Side-chain changes in a minibinder against a bacterial DUF6998 protein

The target was a bacterial DUF6998 domain-containing protein.

Target sequence: MKHIEQVPAKIREIYKIVSELEDMFGRHFTPDGHMVGSIGEVLAAYHYNLELLPASAERHDAVTKDGINVQIKATQARTIGLRSKPEHLIVLHLRKDGTNVEVFNGPGKLAWEQAGKLQKNGQRSIGVAKLSQIMEALNDKVKLPRKP

Starting minibinder sequence: QDIYDDFSEEDKEAFKRFYAMYKKQYKYILRQAKKGNFEKYKEPLKKLSREFVILEDMFINIFGFDEDYDDFLGFDDDDDEFFLDFLLELLNQ

Backbone model:
Amino acid sequence: MKHIEQVPAKIREIYKIVSELEDMFGRHFTPDGHMVGSIGEVLAAYHYNLELLPASAERHDAVTKDGINVQIKATQARTIGLRSKPEHLIVLHLRKDGTNVEVFNGPGKLAWEQAGKLQKNGQRSIGVAKLSQIMEALNDKVKLPRKP
Amino acid sequence: QDIYDDFSEEDKEAFKRFYAMYKKQYKYILRQAKKGNFEKYKEPLKKLSREFVILEDMFINIFGFDEDYDDFLGFDDDDDEFFLDFLLELLNQ
Repeated sequence: MKHIEQVPAKIREIYKIVSELEDMFGRHFTPDGHMVGSIGEVLAAYHYNLELLPASAERHDAVTKDGINVQIKATQARTIGLRSKPEHLIVLHLRKDGTNVEVFNGPGKLAWEQAGKLQKNGQRSIGVAKLSQIMEALNDKVKLPRKP
Repeated sequence: QDIYDDFSEEDKEAFKRFYAMYKKQYKYILRQAKKGNFEKYKEPLKKLSREFVILEDMFINIFGFDEDYDDFLGFDDDDDEFFLDFLLELLNQ
């Protein structure tokens, strides 16, 4: 898809403008909330060749060409929250320069089984460091291919 | 998971105190590494980072992660950024 190829450059442009405004005004302009979620979704769609599902979709954000459903989490924090067990889970750590680090790419059950207790907000939390440890032990065959 | 169900309120408070003390020690070592003493503190930092991952996982399983515990679990913003970058690099080795 022609628009998808522009995503990494566009995200870096966003973070460059954010940095410039923060330098100009001494105020925080760091994306949060829905914007961070959307950034993660388009970065994952780029890196893993995913088709994004409509915003009304439940449980998953995207699907592979082979029909594997994918939940995407983008985070700048030390944990993520899961509301349900995803079929496949992608977790990206977003850096302040608009680049990202692959924290997790694997079967969602592996993260779900090791997440904490159900909390008041309906989510079960798991640490980014814990996800990275689980990811390190995975066979590459269960991971989605990733392009730089 | 099952072992956390046996924790009394006193056990939970003892764990919080231990976690806070461990976090102070880790923060000190992290700051020394950031000041250019990295080679001196590299091995202690690796050890503490691995142990801290275990403690963080225990904390999440015992108390969860909501706004009431968010400040207690994390570090200062600058220290969190360095910790996460270092940890992800360490675990991808």

Every structure and binding outcome described here came from computation, not measurement.

The first variant changed binder valine 53 to tryptophan. The valine, in the third helix, rested against target Ala129. With tryptophan in place, predicted binding fell, and the starting sequence remained the working design. The complex could not be modelled reliably, so the new contacts were unknown, but the large indole ring may have been too bulky for this spot.

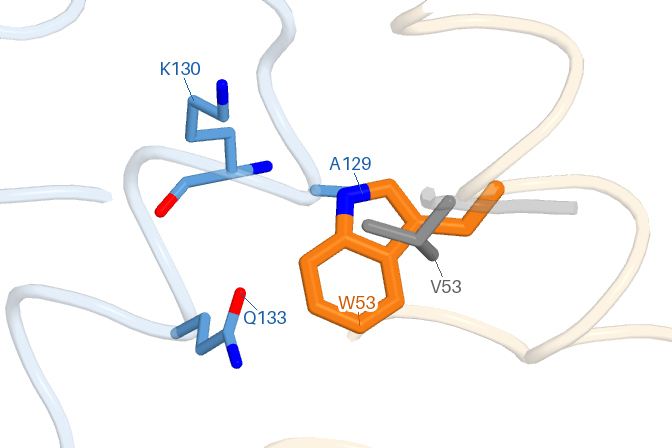
Valine 53 to tryptophan near target Ala129, Lys130 and Gln133, with the old side chain gray, the new one orange and target residues blue. The close-ups each come from a single predicted structure, whose polar contacts are dashed; the text follows the consensus of the predictions, so the two can differ.

Binder phenylalanine 65, in a loop, was changed to arginine. It had lain against target Thr79 and Ser125, with a backbone hydrogen bond to Gln119. Predicted affinity following the change turned out about the same, and arginine was not kept. It touched both Thr79 and Ser125 and hydrogen-bonded to the threonine, though the bond to Gln119 disappeared. This polar patch apparently had no particular need for a ring.

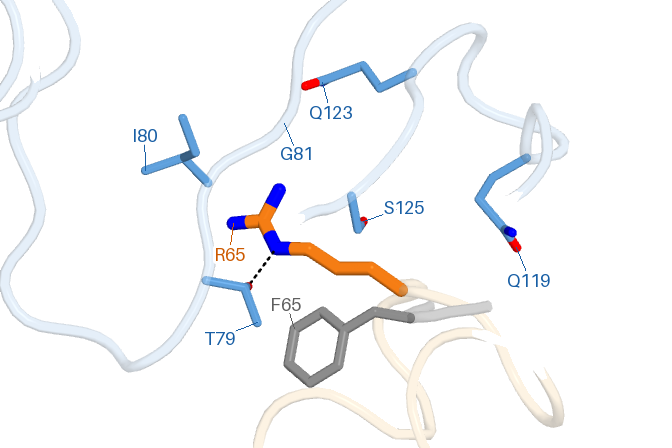
Phenylalanine 65 to arginine, with target Thr79, Gln119 and Ser125.

Next, binder valine 53 was changed to proline and aspartate 66 to leucine. The valine contacted target Ala129, while the loop aspartate only grazed Gln119 and Lys120. The predicted effect was weaker binding, and both changes were dropped. No dependable binding arrangement emerged. Proline lacks the amide hydrogen that helices use and may have distorted the third helix, although leucine could also have contributed.

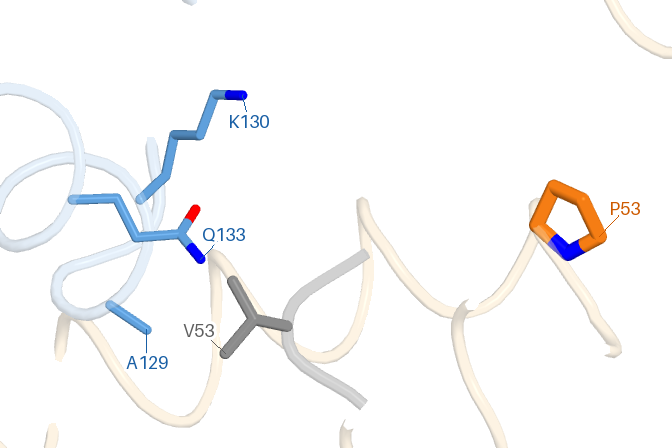
Valine 53 to proline, laid onto the earlier design's pose beside target Ala129, Lys130 and Gln133.

Another variant changed binder asparagine 61 to glutamine and leucine 88 to phenylalanine. The asparagine, in the third helix, brushed target residues 115 to 117. The leucine, in the fourth, sat against target His93, Val103 and Val128. Compared with the working design, the variant was predicted to bind better and replaced it. Gln61 hydrogen-bonded to the backbone of target Gln114, and Phe88 added target Val101 to the leucine's partners. Longer reach and fuller coverage of a hydrophobic patch were both plausible causes.

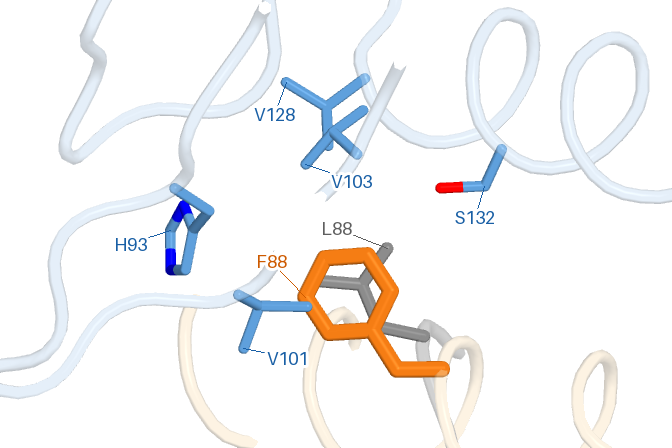
Leucine 88 to phenylalanine, with target His93, Val101, Val103 and Val128.

Binder leucine 87, which leaned on target Ala129 from the fourth helix, was then changed to histidine. Under this change, the modelled interface became much stronger, and histidine entered the working design. It retained the Ala129 contact, reached Gln133, and hydrogen-bonded to Ser132 and the Ala129 backbone. Binder Phe88 also came against Ser132. The imidazole ring probably suited this partly polar target helix because it could both pack and form hydrogen bonds.

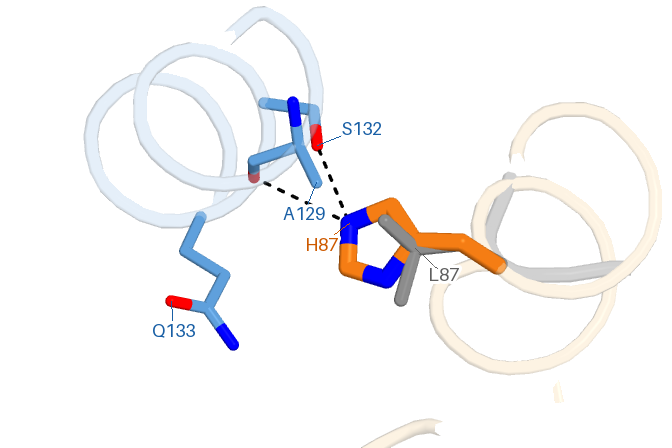
Leucine 87 to histidine, with target Ala129, Ser132 and Gln133.

Binder glutamine 61 was changed to serine together with phenylalanine 75 to asparagine. The glutamine bonded to the target's Gln114 backbone, and the loop phenylalanine by now only skimmed target Arg78. The pair amounted to a large downgrade in predicted binding and was discarded. Ser61 lost the bond, Asn75 remained marginal, and binder Lys23 came close to target Arg78. Repulsion between these positive charges may have contributed, but the effects of the two changes could not be separated.

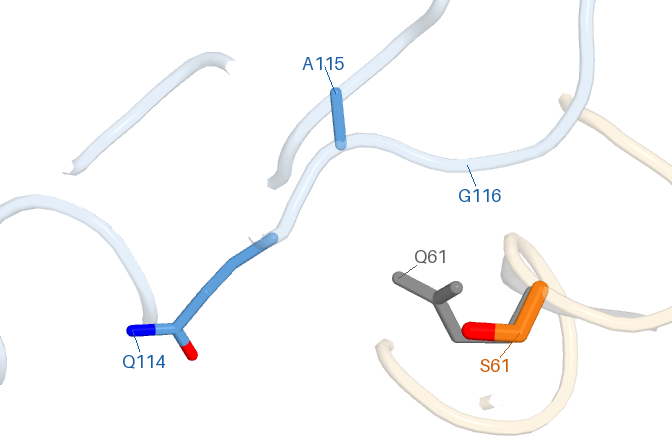
Glutamine 61 to serine, with target Gln114, Ala115 and Gly116.

Binder phenylalanine 75, at the fringe of target Arg78, was next changed to arginine alone. With arginine in place, computed binding fell, so the working design stood. The new side chain made no lasting contact with the target. A positive charge may have been unwelcome so near Arg78.

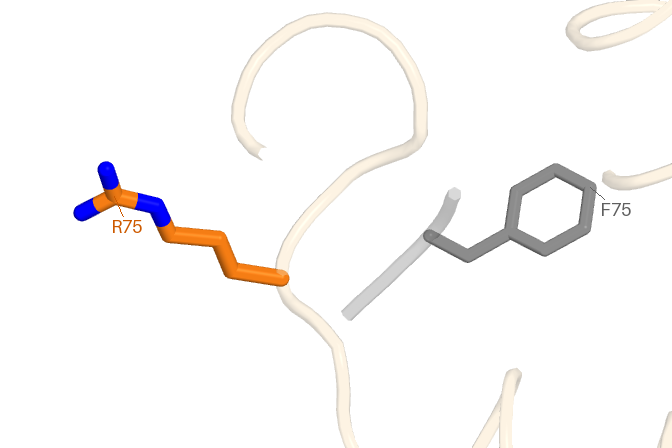
Phenylalanine 75 to arginine, with the old binder laid onto the new pose and no target residue close enough to draw.

The same phenylalanine 75 was also changed to leucine. Predicted affinity following this change turned out higher, and leucine was carried forward. Like the ring before it, leucine scarcely touched target Arg78, so the contacts did not explain the gain. A smaller hydrophobic residue may have suited the binder's own loop.

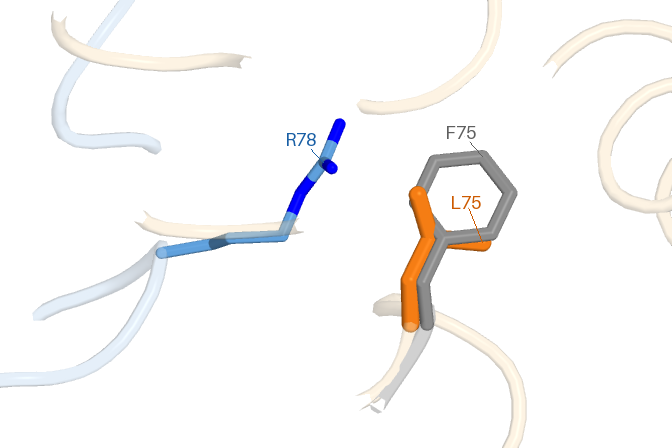
Phenylalanine 75 to leucine, with target Arg78.

Binder leucine 91, near the end of the fourth helix and against target Ser132 and Gln133, was changed to methionine. The expected effect was binding neither stronger nor weaker, and leucine stayed. Methionine kept Gln133 and exchanged Ser132 for Glu136, apparently an even trade along the target helix.

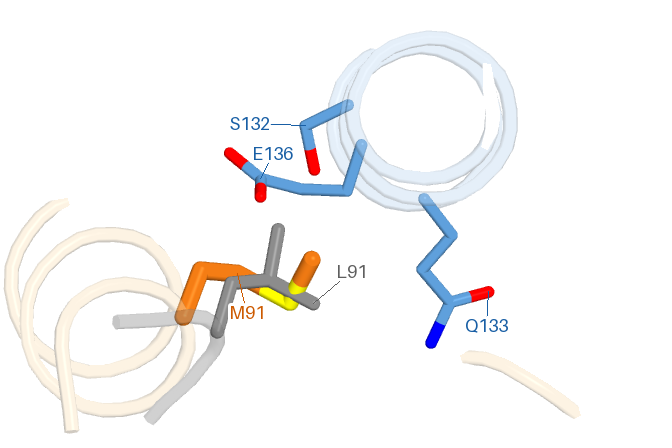
Leucine 91 to methionine, with target Ser132, Gln133 and Glu136.

One variant combined binder glutamate 67 to asparagine with phenylalanine 83 to glutamate. The loop glutamate lightly touched target Lys120 and Asn121, while the phenylalanine, in the fourth helix, spanned target Arg78 and Ala129. Against the working design, its predicted binding was far worse, and it was rejected. Asn67 had no stable contact. Glu83 formed a salt bridge with Arg78, but binder Asp80 lost its own, His87 lost both hydrogen bonds, and Lys23 again approached Arg78. Removing the ring may have unseated the helix, though the change at 67 could have shared responsibility.

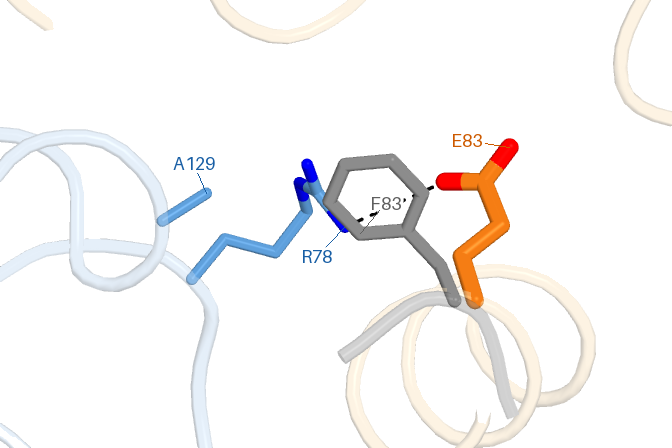
Phenylalanine 83 to glutamate, with target Arg78 and Ala129.

Binder isoleucine 60 was changed to leucine and aspartate 85 to phenylalanine. The isoleucine, in the third helix, contacted target Ser125, and the aspartate, in the fourth, formed a salt bridge with target Arg95. Under these changes, the interface was predicted to weaken, and neither was retained. Leu60 added target Ile126 and took over a backbone bond to Lys117 from binder Ile62. Phe85 found no steady partner. Losing its charge was a plausible cost, even though binder Glu89 now paired with Arg95.

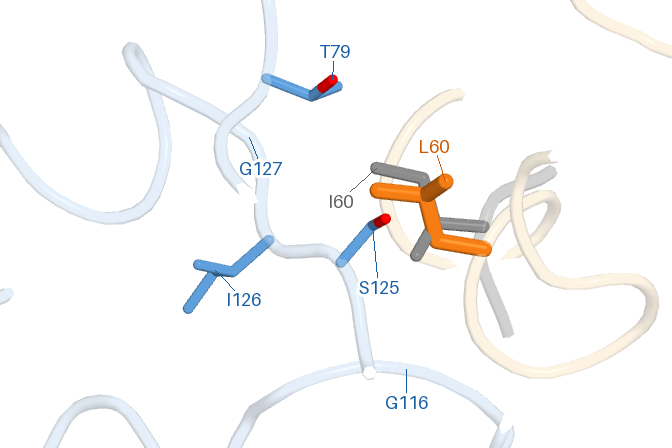
Isoleucine 60 to leucine, with target Thr79, Ser125 and Ile126.

Binder phenylalanine 88, which covered target His93, Val101, Val103, Val128 and Ser132, was changed to isoleucine. This was a downgrade in modelled binding, and phenylalanine stayed. Isoleucine merely brushed Val101 and Ser132, and binder His87 lost its bond to Ser132. The shorter, branched side chain seemed unable to fill the patch.

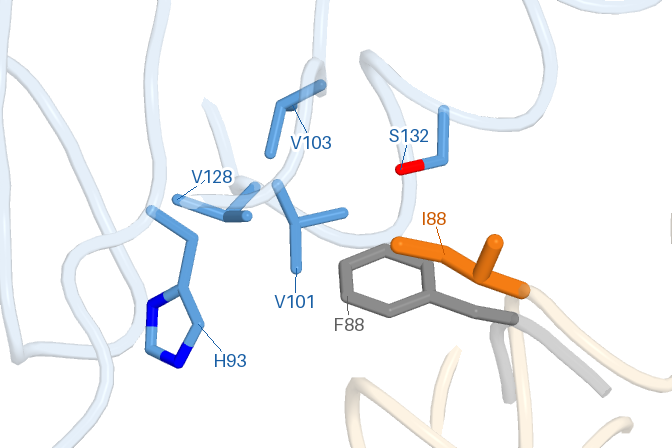
Phenylalanine 88 to isoleucine, with target His93, Val101, Val103, Val128 and Ser132.

Phenylalanine 88 to isoleucine was then paired with binder aspartate 78 to leucine. That aspartate, also in the fourth helix, formed a salt bridge with target Lys96. With both changes in place, predicted binding fell sharply, and the variant was set aside. Leu78 held no contact, Ile88 again packed poorly, and binder His87 lost both hydrogen bonds. The drop exceeded that from isoleucine alone, suggesting that the charge pair with Lys96 helped hold the helix in place.

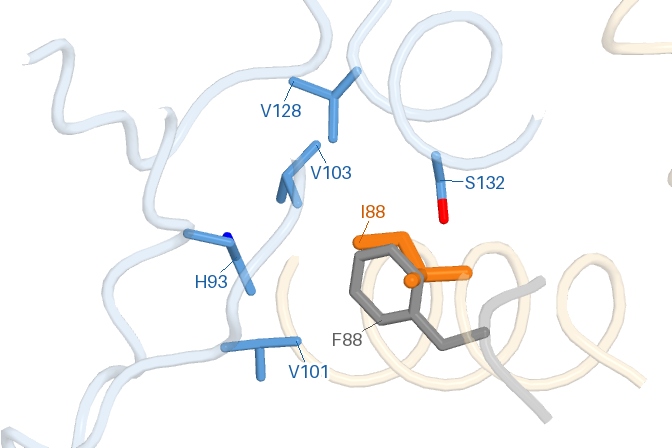
Phenylalanine 88 to isoleucine in the paired variant, with target His93, Val103, Val128 and Ser132.

Binder phenylalanine 65 was changed to alanine along with aspartate 85 to glutamate. The ring now lay against target Gln119 and Lys120, and the aspartate paired with target Arg95. Computed affinity following these changes turned out higher, and both joined the working design. Glu85 preserved the salt bridge, Ala65 made a backbone hydrogen bond to Gln119, and binder Asp68 gained a salt bridge with Lys120. Removing the ring may have let the loop settle, or the longer acid may have reached Arg95 more comfortably.

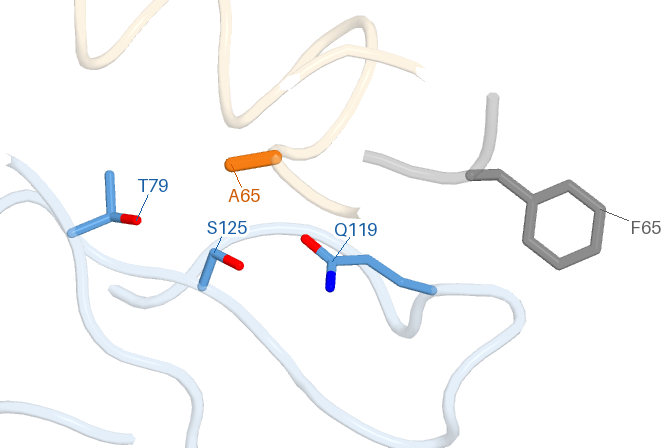
Phenylalanine 65 to alanine, with the old binder laid onto the new pose beside target Thr79, Gln119 and Ser125.

Binder glutamine 61, still bonded to the backbone of target Gln114, was changed to aspartate. The predicted effect was essentially unchanged binding, and glutamine was retained. Aspartate lost the bond and only grazed target Gly116 and Lys117. The bond therefore seemed dispensable, unless a negative charge near the lysine compensated for it.

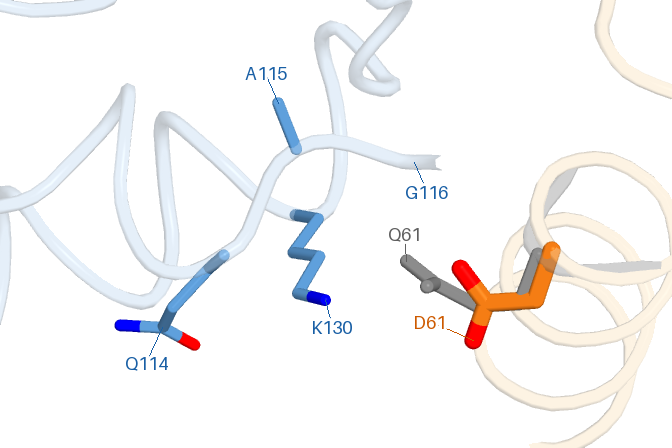
Glutamine 61 to aspartate, with target Gln114, Ala115, Gly116 and Lys130.

Binder aspartate 66, now resting on target Gln119, was changed to leucine by itself. The variant was predicted to bind worse than the working design and was dropped. Leucine lay against target Thr79 instead, the Ala65 bond and Asp68 salt bridge vanished, and binder Lys12 approached target Lys117. The hydrophobic side chain probably drew the loop out of its favorable arrangement.

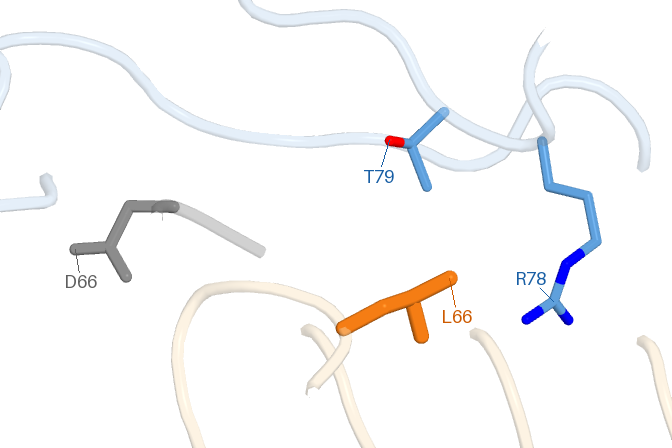
Aspartate 66 to leucine, with the old binder laid onto the new pose beside target Arg78 and Thr79.

Binder alanine 20 was changed to lysine and leucine 91 to methionine. The alanine, in the second helix, had no regular target partner, while the leucine touched target Ser132 and Gln133. Under these changes, the modelled interface stayed about as strong, and neither was adopted. Lys20 remained out of contact, and Met91 again reached Glu136. Binder His87 lost its bond to Ser132, suggesting that this bond alone was not decisive.

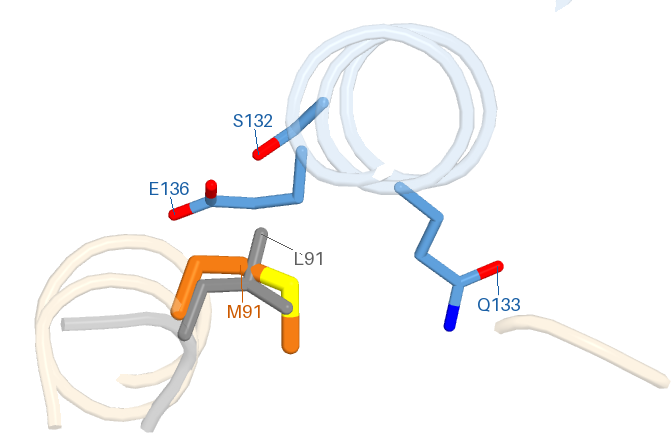
Leucine 91 to methionine in the Lys20 variant, with target Ser132, Gln133 and Glu136.

Binder isoleucine 60, on target Ser125, was changed to leucine together with leucine 91 to methionine, beside target Ser132 and Gln133. The pair was neutral for predicted binding and was not kept. Leu60 contacted target Thr79, Ser125 and Ile126 and bonded to the Lys117 backbone, again displacing binder Ile62, while Met91 touched Gln133. Since leucine was tolerated here, phenylalanine 85 became the likelier cause of the earlier loss with Leu60.

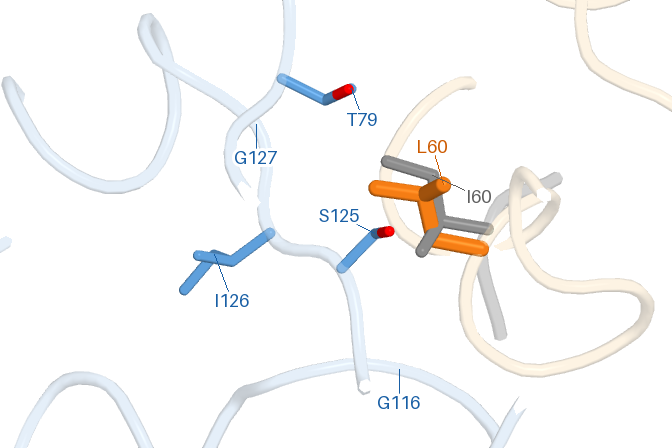
Isoleucine 60 to leucine in the Met91 variant, with target Thr79, Ser125 and Ile126.

The best design overall carried Gln61, Ala65, Leu75, Glu85, His87 and Phe88. Its interface was modelled with confidence, and it was predicted to bind far better than the starting design.

Final minibinder sequence: QDIYDDFSEEDKEAFKRFYAMYKKQYKYILRQAKKGNFEKYKEPLKKLSREFVILEDMFIQIFGADEDYDDFLGLDDDDDEFFLEFHFELLNQ

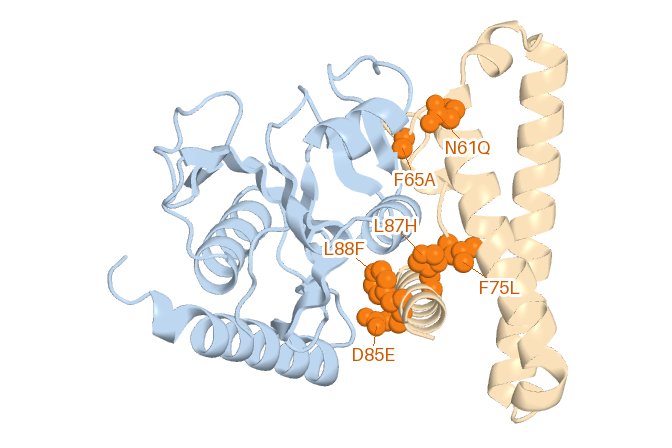
The whole final complex, with the target pale blue, the binder pale orange and side chains that differ from the start as orange spheres.

Against this target, the predictions favored an interface carried largely by the binder's fourth helix: phenylalanine at 88 over target His93, Val101, Val103 and Val128, and histidine at 87 against Ala129, Ser132 and Gln133. Less directly, they supported a ring at 83 between target Arg78 and Ala129. Acidic side chains matched the target's positive charges, with binder 56 and 80 facing Arg78, 57 facing Lys130, 68 facing Lys120, 78 facing Lys96 and 85 facing Arg95, although none of these was changed alone.

Elsewhere the predictions favored valine at binder position 53, aspartate at 66 and leucine at 75, and allowed some latitude at 60, 61, 65 and 91. They argued against tryptophan or, less certainly, proline at 53, isoleucine at 88, positive charge near target Arg78, and hydrophobic replacements for the acids at 66, 78 and 85.